The surface covered by this minibinder was a largely helical patch on a HAD family hydrolase from Eubacteriales, where aromatic and hydrophobic side chains lay beside a stretch rich in lysine and arginine.

Target sequence: MKVSFDLDDTLFVSEKKFKVEPALSFPWNHIYKERLRAGTIDLMNYIRNAGIELWIYTTSFRSEKYIRGLFRRYGIKLDEVVNGKRHADEVQKGHLEGMPSKYPSKYRIDLHIDDDISVAQNGRTYGFKVFTVGAQDDEWANKIISEIDKIMTRKKEEKR

Starting binder: GPDEELKKFSKAFEAVIAAFKQLLEEEDDEDDEALYKLVLNSPAYKEFKEQYKEFEAEKDKFSEEEIEEYAGDPIDFYEFFVEKFEEQ

Backbone model:
Amino acid sequence: MKVSFDLDDTLFVSEKKFKVEPALSFPWNHIYKERLRAGTIDLMNYIRNAGIELWIYTTSFRSEKYIRGLFRRYGIKLDEVVNGKRHADEVQKGHLEGMPSKYPSKYRIDLHIDDDISVAQNGRTYGFKVFTVGAQDDEWANKIISEIDKIMTRKKEEKR
Amino acid sequence: GPDEELKKFSKAFEAVIAAFKQLLEEEDDEDDEALYKLVLNSPAYKEFKEQYKEFEAEKDKFSEEEIEEYAGDPIDFYEFFVEKFEEQ
């Protein structure tokens, strides 16, 4: 099973508008300035401990090394990163106008987490599942865990 | 004025941070100590160290508020590396 997350406005949020995880310890707080939405660490540890592949899927052109380095500092290992460059190279290349800004189905991602309703709309059009997170929803991580559990139960039943 | 001198020190710090970020893109080794040693040997850190010495020699002419606003993070950064690697 594979779960992917958007970065900006999903995991990388403004402390002014969101509850956030503690900042990184010195000196890493000067290297990686992004703040993680509160609940991210426990949610990602749940995913890893459940044997689920943890993916990032972002339109940002941050390098894969940068993204992996940031999450490594929070003790989180990522299985895969699809950034703007990788999406352009692997999804848009050779395709005409109309490819979505994110296409999780290419990578057989079972659930994509995003703040953008248009990504969820594309999920219905292109056949991929999106959980949309609200900015004011302090239960966002628990709702995602519940959704993951439903998908895992359904997949086990279908394999039998 | 004193604001300009503190800003020069702060800019040298930002150059070290940029060099640190560049080394993270270039190095495959996840050994923190090895990375810190590469930072210490960078031209940006050598310039930063020079700016720290100039700041230290004249620090009494700055207020605590000026130091905290412009030099707090650079001082902590310098002391971190001195404690780990530069004390002979």
């Amino acid at each position: 099973m594979k779960v992917s997350f958007d970065l900006d406005d999903t995991l990388f949020v403004s402390e002014k508008k969101f509850k956030v995880e503690p900042a990184l310890s010195f000196p890493w707080n000067h290297i990686y300035k992004e703040r993680l939405r509160a609940g991210t660490i426990d949610l990602m540890n749940y995913i890893r401990n459940a044997g689920i592949e943890l993916w990032i899927y972002t339109t940002s052109f941050r390098s894969e090394k940068y993204i992996r380095g940031l999450f490594r500092r929070y003790g989180i290992k990522l299985d895969e990163v699809v950034n703007g460059k990788r999406h352009a190279d692997e999804v848009q290349k050779g395709h005409l106008e109309g490819m979505p800004s994110k296409y999780p189905s290419k990578y057989r991602i079972d659930l994509h987490i995003d703040d953008d309703i248009s990504v969820a709309q594309n999920g219905r059009t292109y056949g991929f599942k999106v959980f949309t997170v609200g900015a004011q929803d302090d239960e966002w991580a628990n709702k995602i865990i519940s959704e993951i559990d439903k998908i895992m139960t359904r997949k086990k039943e279908e394999k039998r | 004025g004193p604001d300009e001198e503190l800003k020069k020190f702060s800019k040298a710090f930002e150059a070290v941070i940029a060099a640190f970020k560049q080394l993270l893109e270039e190095e495959d080794d996840e050994d923190d100590e090895a990375l810190y040693k590469l930072v210490l040997n960078s031209p940006a850190y050598k310039e930063f160290k020079e700016q720290y010495k100039e700041f230290e020699a004249e620090k009494d002419k700055f207020s605590e508020e000026e130091i905290e606003e412009y030099a707090g993070d650079p001082i902590d950064f310098y002391e971190f590396f001195v404690e780990k690697f530069e004390e002979q």

All structures, and all verdicts on whether a change helped, harmed or preserved binding, came from computation rather than measurement. Each trial altered the best design so far, called the reference, and was compared with it. Changes were always in the binder, and target residues are identified as such.

## Trial 1

In the model, D32->K/F77->I appeared to leave the binder far worse at binding the target. D32, in helix 2, had formed a salt bridge with target R73, and F77, in helix 4, had rested against target F26. The variant could not be placed reliably. Putting lysine opposite arginine plausibly turned attraction into repulsion, although the isoleucine may have contributed.

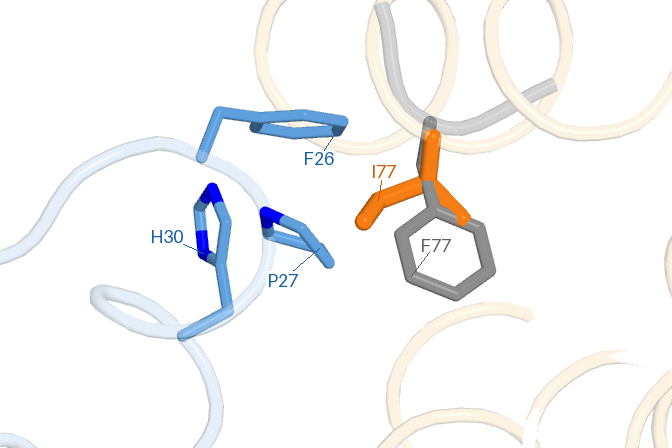
F77->I is overlaid on the earlier pose, with the old side chain gray, the new one orange and target F26, P27 and H30 blue. Throughout, dashed lines are the polar contacts of just the one model drawn; some don't hold up in repeat predictions, and the text doesn't count them.

## Trial 2

Introducing D28->E/D32->Y was predicted to lower binding sharply. The loop residue D28 had only grazed target K65, and glutamate kept its charge, whereas tyrosine could not replace the salt bridge of D32. With no trustworthy pose to inspect, the lost charge was the likelier cause, but not a proven one.

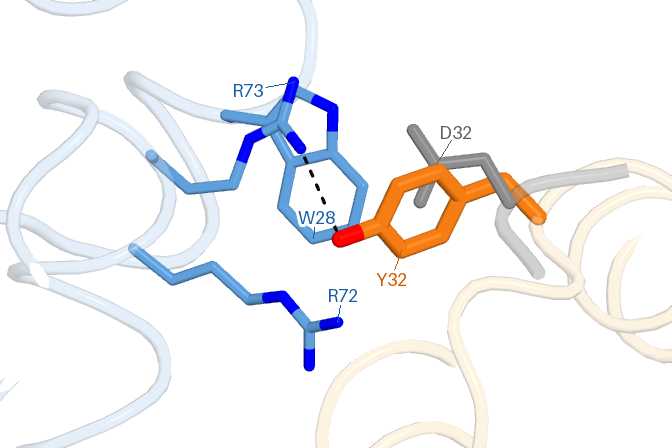
D32->Y is shown with target W28, R72 and R73.

## Trial 3

For the I17->T/D73->L variant, the computed strength of binding shrank. I17, in helix 1, had lain against target H30 and I31, but the smaller, more polar threonine made no lasting contact. Nearby F13 also lost target H30. Leucine at 73, in helix 4, still met that histidine, so the contacts pointed toward helix 1 as the source of the loss.

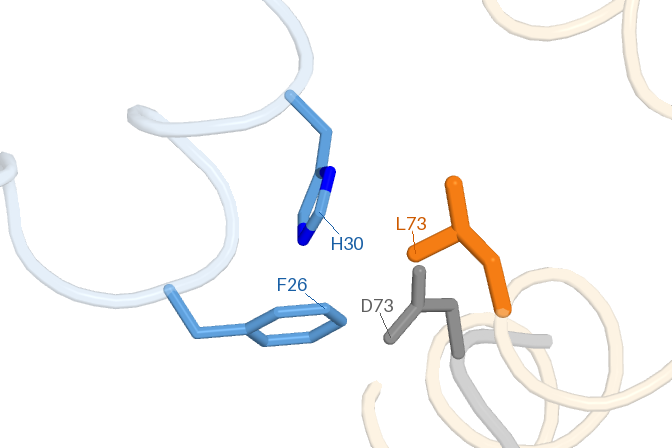
D73->L is shown with target F26 and H30.

## Trial 4

Against the reference, K21->N/D73->S likely lost on predicted binding. K21, in helix 1, had leaned on target I31, and D73 on target H30. Their shorter replacements hardly reached these partners, though N21 also brushed target Y66. Lysine's hydrocarbon stem can cover a hydrophobic neighbor, so reach may have mattered more than charge.

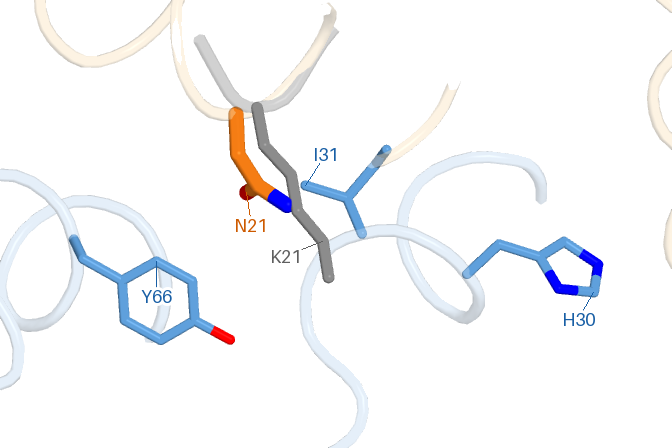
K21->N is shown with target H30, I31 and Y66.

## Trial 5

E25->Y/Y36->W appeared in the model to make the binder much worse at binding. Position 25, in helix 1, gave up a hydrogen bond to target S63 and showed a backbone hydrogen bond with target K65. At 36, in helix 2, tryptophan still touched target W28 but lost tyrosine's hydrogen bond to it and the contact with target P27. Either bulky ring may have fitted poorly.

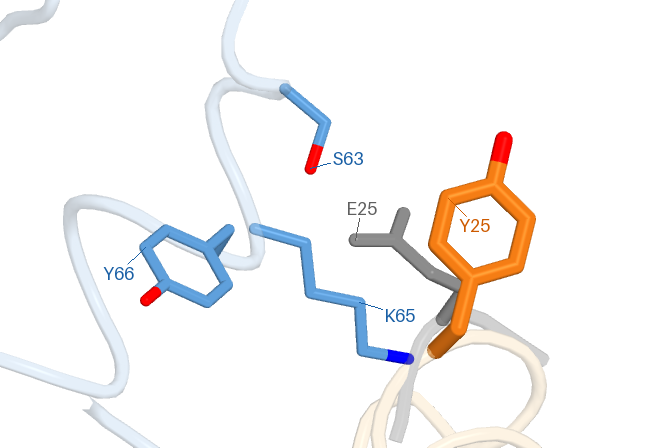
E25->Y is shown with target S63, K65 and Y66.

## Trial 6

Introducing L24->F/F80->L was expected to reduce binding greatly. L24, in helix 1, had sat against target W28, while F80, in helix 4, had covered target F26 and P27. No dependable pose emerged. Both positions stayed hydrophobic, which suggested a problem of shape at one or both.

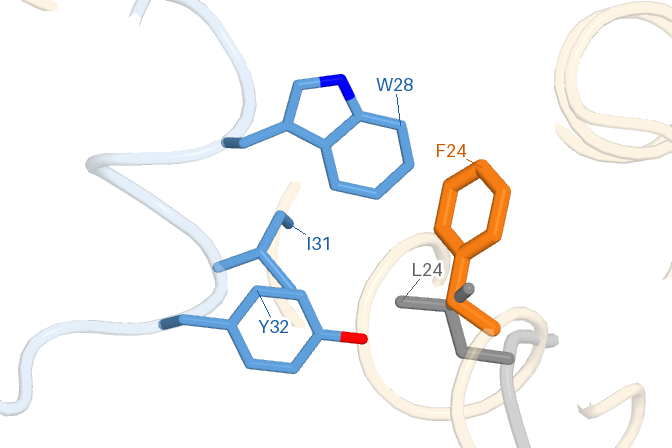
L24->F is overlaid on the earlier pose, with target W28, I31 and Y32.

## Trial 7

With L24->R/D73->G, the predicted strength of binding fell steeply, and the binder's placement was again uncertain. Arginine put a charge where leucine had met target W28. Glycine removed the side chain that had touched target H30 and may also have loosened helix 4. These effects could not be separated.

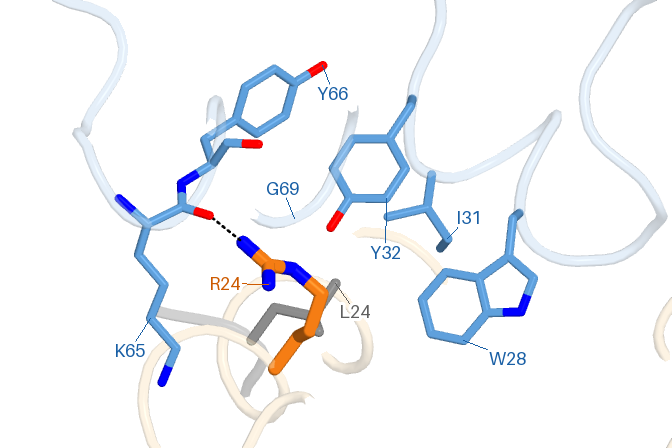
L24->R is shown with target W28, I31, Y32, K65, Y66 and G69.

## Trial 8

E25->L/E26->A likely lost to the reference in computed binding. At this end of helix 1, L25 lay against target K65 and shared a backbone hydrogen bond with it, but the bond to target S63 was gone. Position 26 still only skimmed target K65, and L24 gained target Y32. The added hydrophobic contact apparently did not repay the loss of a hydrogen bond and of acidic groups near a lysine.

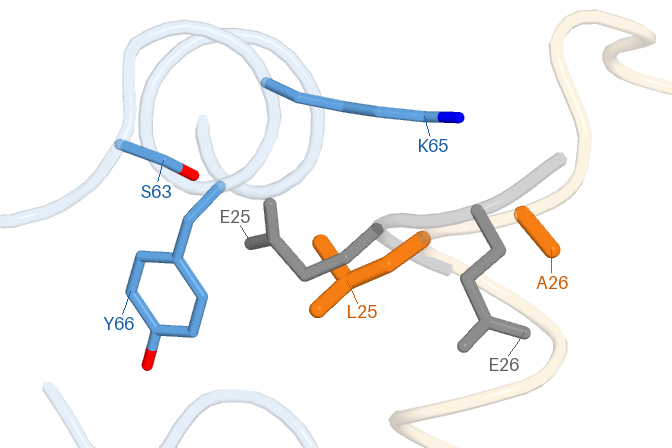
E25->L/E26->A is shown with target S63, K65 and Y66.

## Trial 9

In the model, Y36->F/F77->L appeared to leave the binder better at binding. F36 stayed against target P27 and W28, without the hydroxyl's hydrogen bond. L77 kept the contact with target F26, and D32 newly touched target W28. The hydrophobic surfaces may have fitted more closely, but neither change could be credited alone. Both entered the reference.

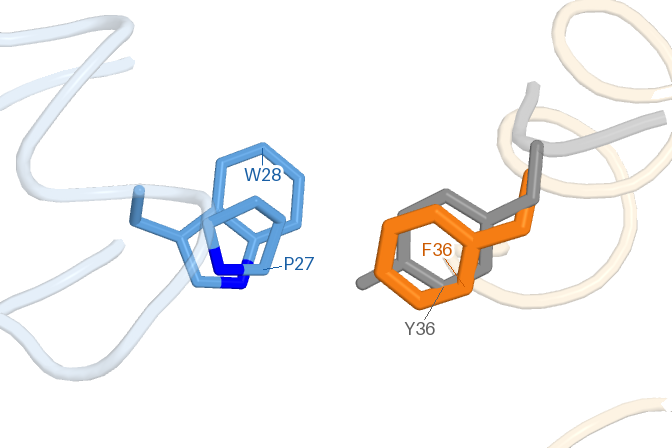
Y36->F is shown with target P27 and W28.

## Trial 10

Introducing F36->Q/F80->L was predicted to weaken binding. Glutamine held neither target P27 nor W28, and L80 kept target P27 but lost F26. Although F13 and D73 picked up target F26, F20 lost target P27 and E25 its backbone bond with target K65. The two phenylalanines had probably covered this nonpolar patch better than a polar amide and a smaller leucine could.

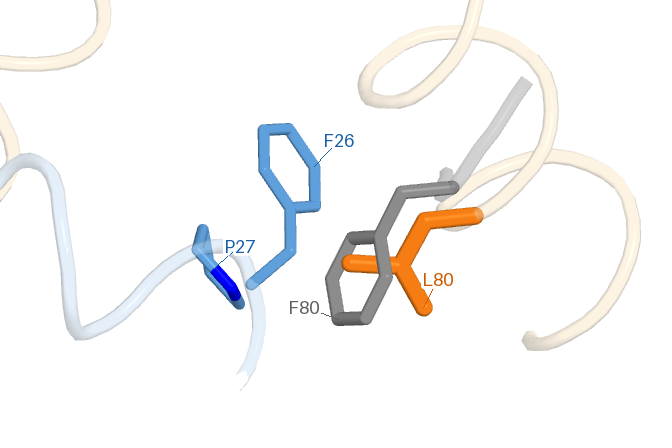
F80->L is shown with target F26 and P27.

## Trial 11

For the E30->R variant, the modelled strength of binding grew. This loop position went from scarcely meeting target R72 to sharing a backbone hydrogen bond with it. A backbone bond with target K65 shifted from E27 to E26, while F20 and L24 lost target W28. Charge pairing could not explain a gain from arginine beside arginine, so the loop may have settled more favorably. The change was carried forward.

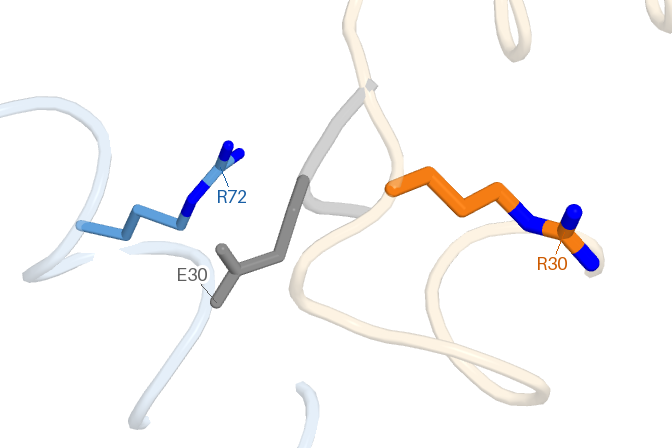
E30->R is shown with target R72.

## Trial 12

Against the reference, D32->H likely lost heavily on predicted binding. D32 had by now formed salt bridges with target R72 and R73. Histidine instead touched and hydrogen-bonded to target H30, with the binder in a different pose. This lone change supported the inference from trials 1 and 2 that the aspartate anchored the binder.

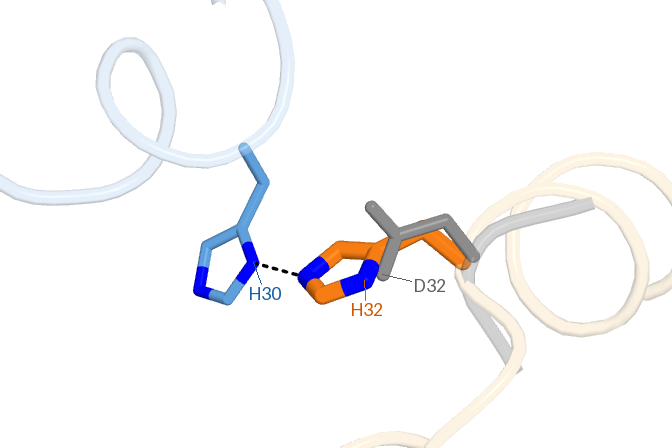
D32->H is shown with target H30, with the old binder overlaid on the new pose.

## Trial 13

D29->T/L35->I appeared in the model to leave the binder worse at binding. The loop residue D29 had been at the fringe of target R72, and L35, in helix 2, had pressed against target W28. Neither replacement kept a stable contact, and the pose shifted. Isoleucine branches closer to the backbone than leucine and may have suited the tryptophan less well, though an acid was lost too.

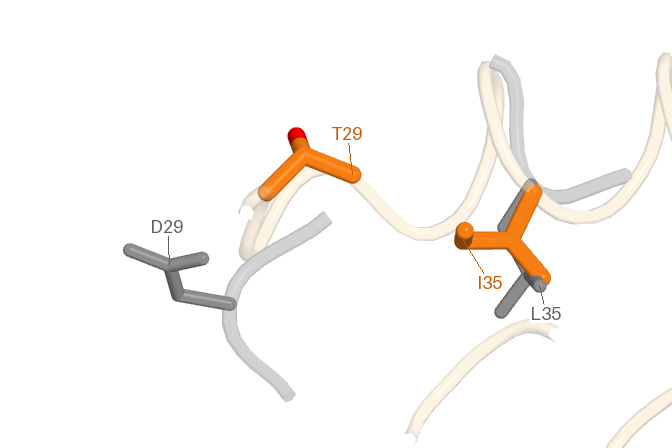
D29->T/L35->I is shown with the old binder overlaid on the new pose and no target residue near enough to draw.

## Trial 14

Introducing E26->Q was expected to leave binding intact. The backbone hydrogen bond with target K65 survived, as was reasonable for an interaction that needed no charge on the side chain. The reference kept E26.

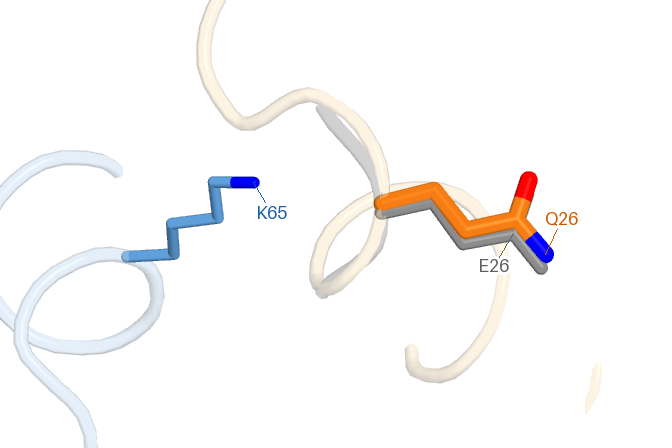
E26->Q is shown with target K65.

## Trial 15

For the D28->W/F80->M variant, the predicted strength of binding rose. Where D28 had touched only target K65, the tryptophan spread across target K65, R68, G69 and R72. A broad ring can lie along the stems of basic residues and over the space left by a glycine.

Flexible M80 retained target F26 and P27. Elsewhere, F13 gained target F26, D73 hydrogen-bonded to target H30, and F20 lost target P27. The tryptophan offered the more visible explanation, but it was not tested alone. Both changes joined the reference.

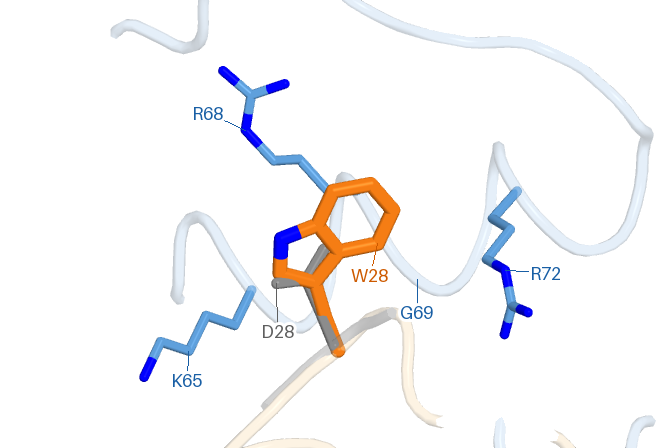
D28->W is shown with target K65, R68, G69 and R72.

## Trial 16

Against the reference, E26->Q/F36->Y likely tied on computed binding. Q26 again kept the backbone bond with target K65. Y36 regained its hydrogen bond to target W28 but lost phenylalanine's snug contact with that residue and target P27. L24 gained target W28 as D32 lost it. Since E26->Q alone had been neutral, the hydroxyl seemed to be an even trade. Neither change was kept.

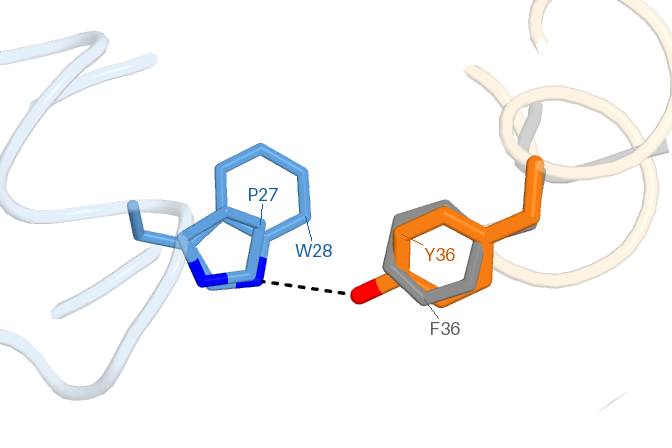
F36->Y is shown with target P27 and W28.

## Trial 17

In the model, L40->F appeared to leave the binder no better or worse at binding. Neither side chain at this helix 2 position made sustained contact with the target, which probably explained the tie. The reference kept L40.

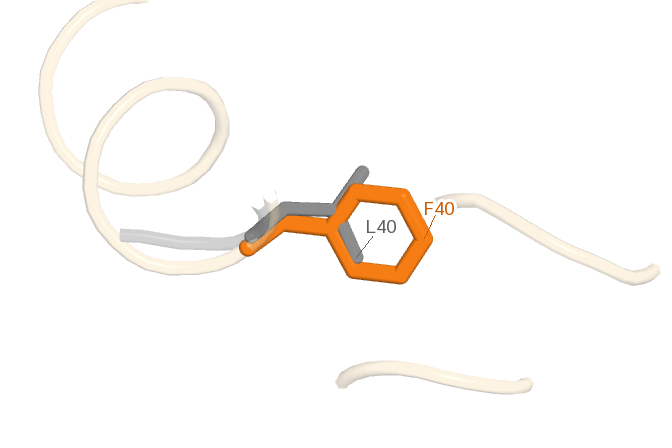
L40->F is shown with no target residue close enough to draw.

## The resulting design

The best design was that of trial 15, carrying D28->W/E30->R/Y36->F/F77->L/F80->M. Its interface was modelled with confidence, and its predicted binding was far better than that of the starting binder.

Final binder: GPDEELKKFSKAFEAVIAAFKQLLEEEWDRDDEALFKLVLNSPAYKEFKEQYKEFEAEKDKFSEEEIEEYAGDPIDLYEMFVEKFEEQ

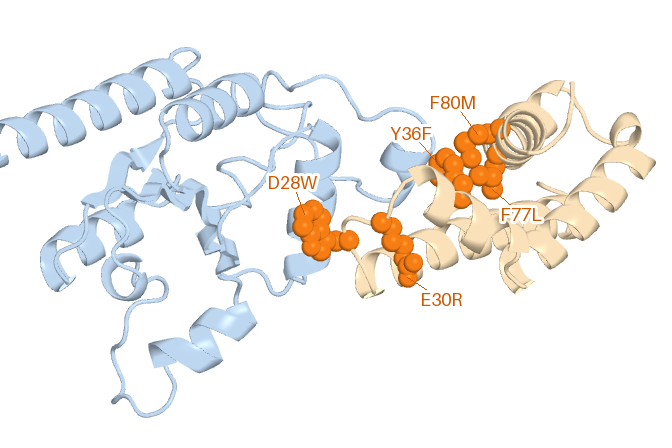
The final complex is shown with the target pale blue, the binder pale orange and the side chains that differ from the start as orange spheres.

On the target's hydrophobic side, the predictions favored well-fitted nonpolar residues: leucine at 35 against target W28, phenylalanine or tyrosine at 36 near target P27 and W28, and leucine at 77 with methionine at 80 over target F26. F13, I17, F20, K21 and L24 in helix 1 covered target H30 and I31, with D73 also meeting the histidine.

On the basic side, they favored aspartate at 32 opposite target R72 and R73, glutamate at 25 for target S63, and a loop with tryptophan at 28 and arginine at 30. Position 26 tolerated glutamine, and position 40 phenylalanine.

The clearest thing to avoid was replacing D32. The predictions also disfavored shorter polar residues at 17, 21 and 36, tryptophan at 36, leucine at 80, and the replacements tried at 24, 25, 35 and 73, although that evidence came only from paired changes.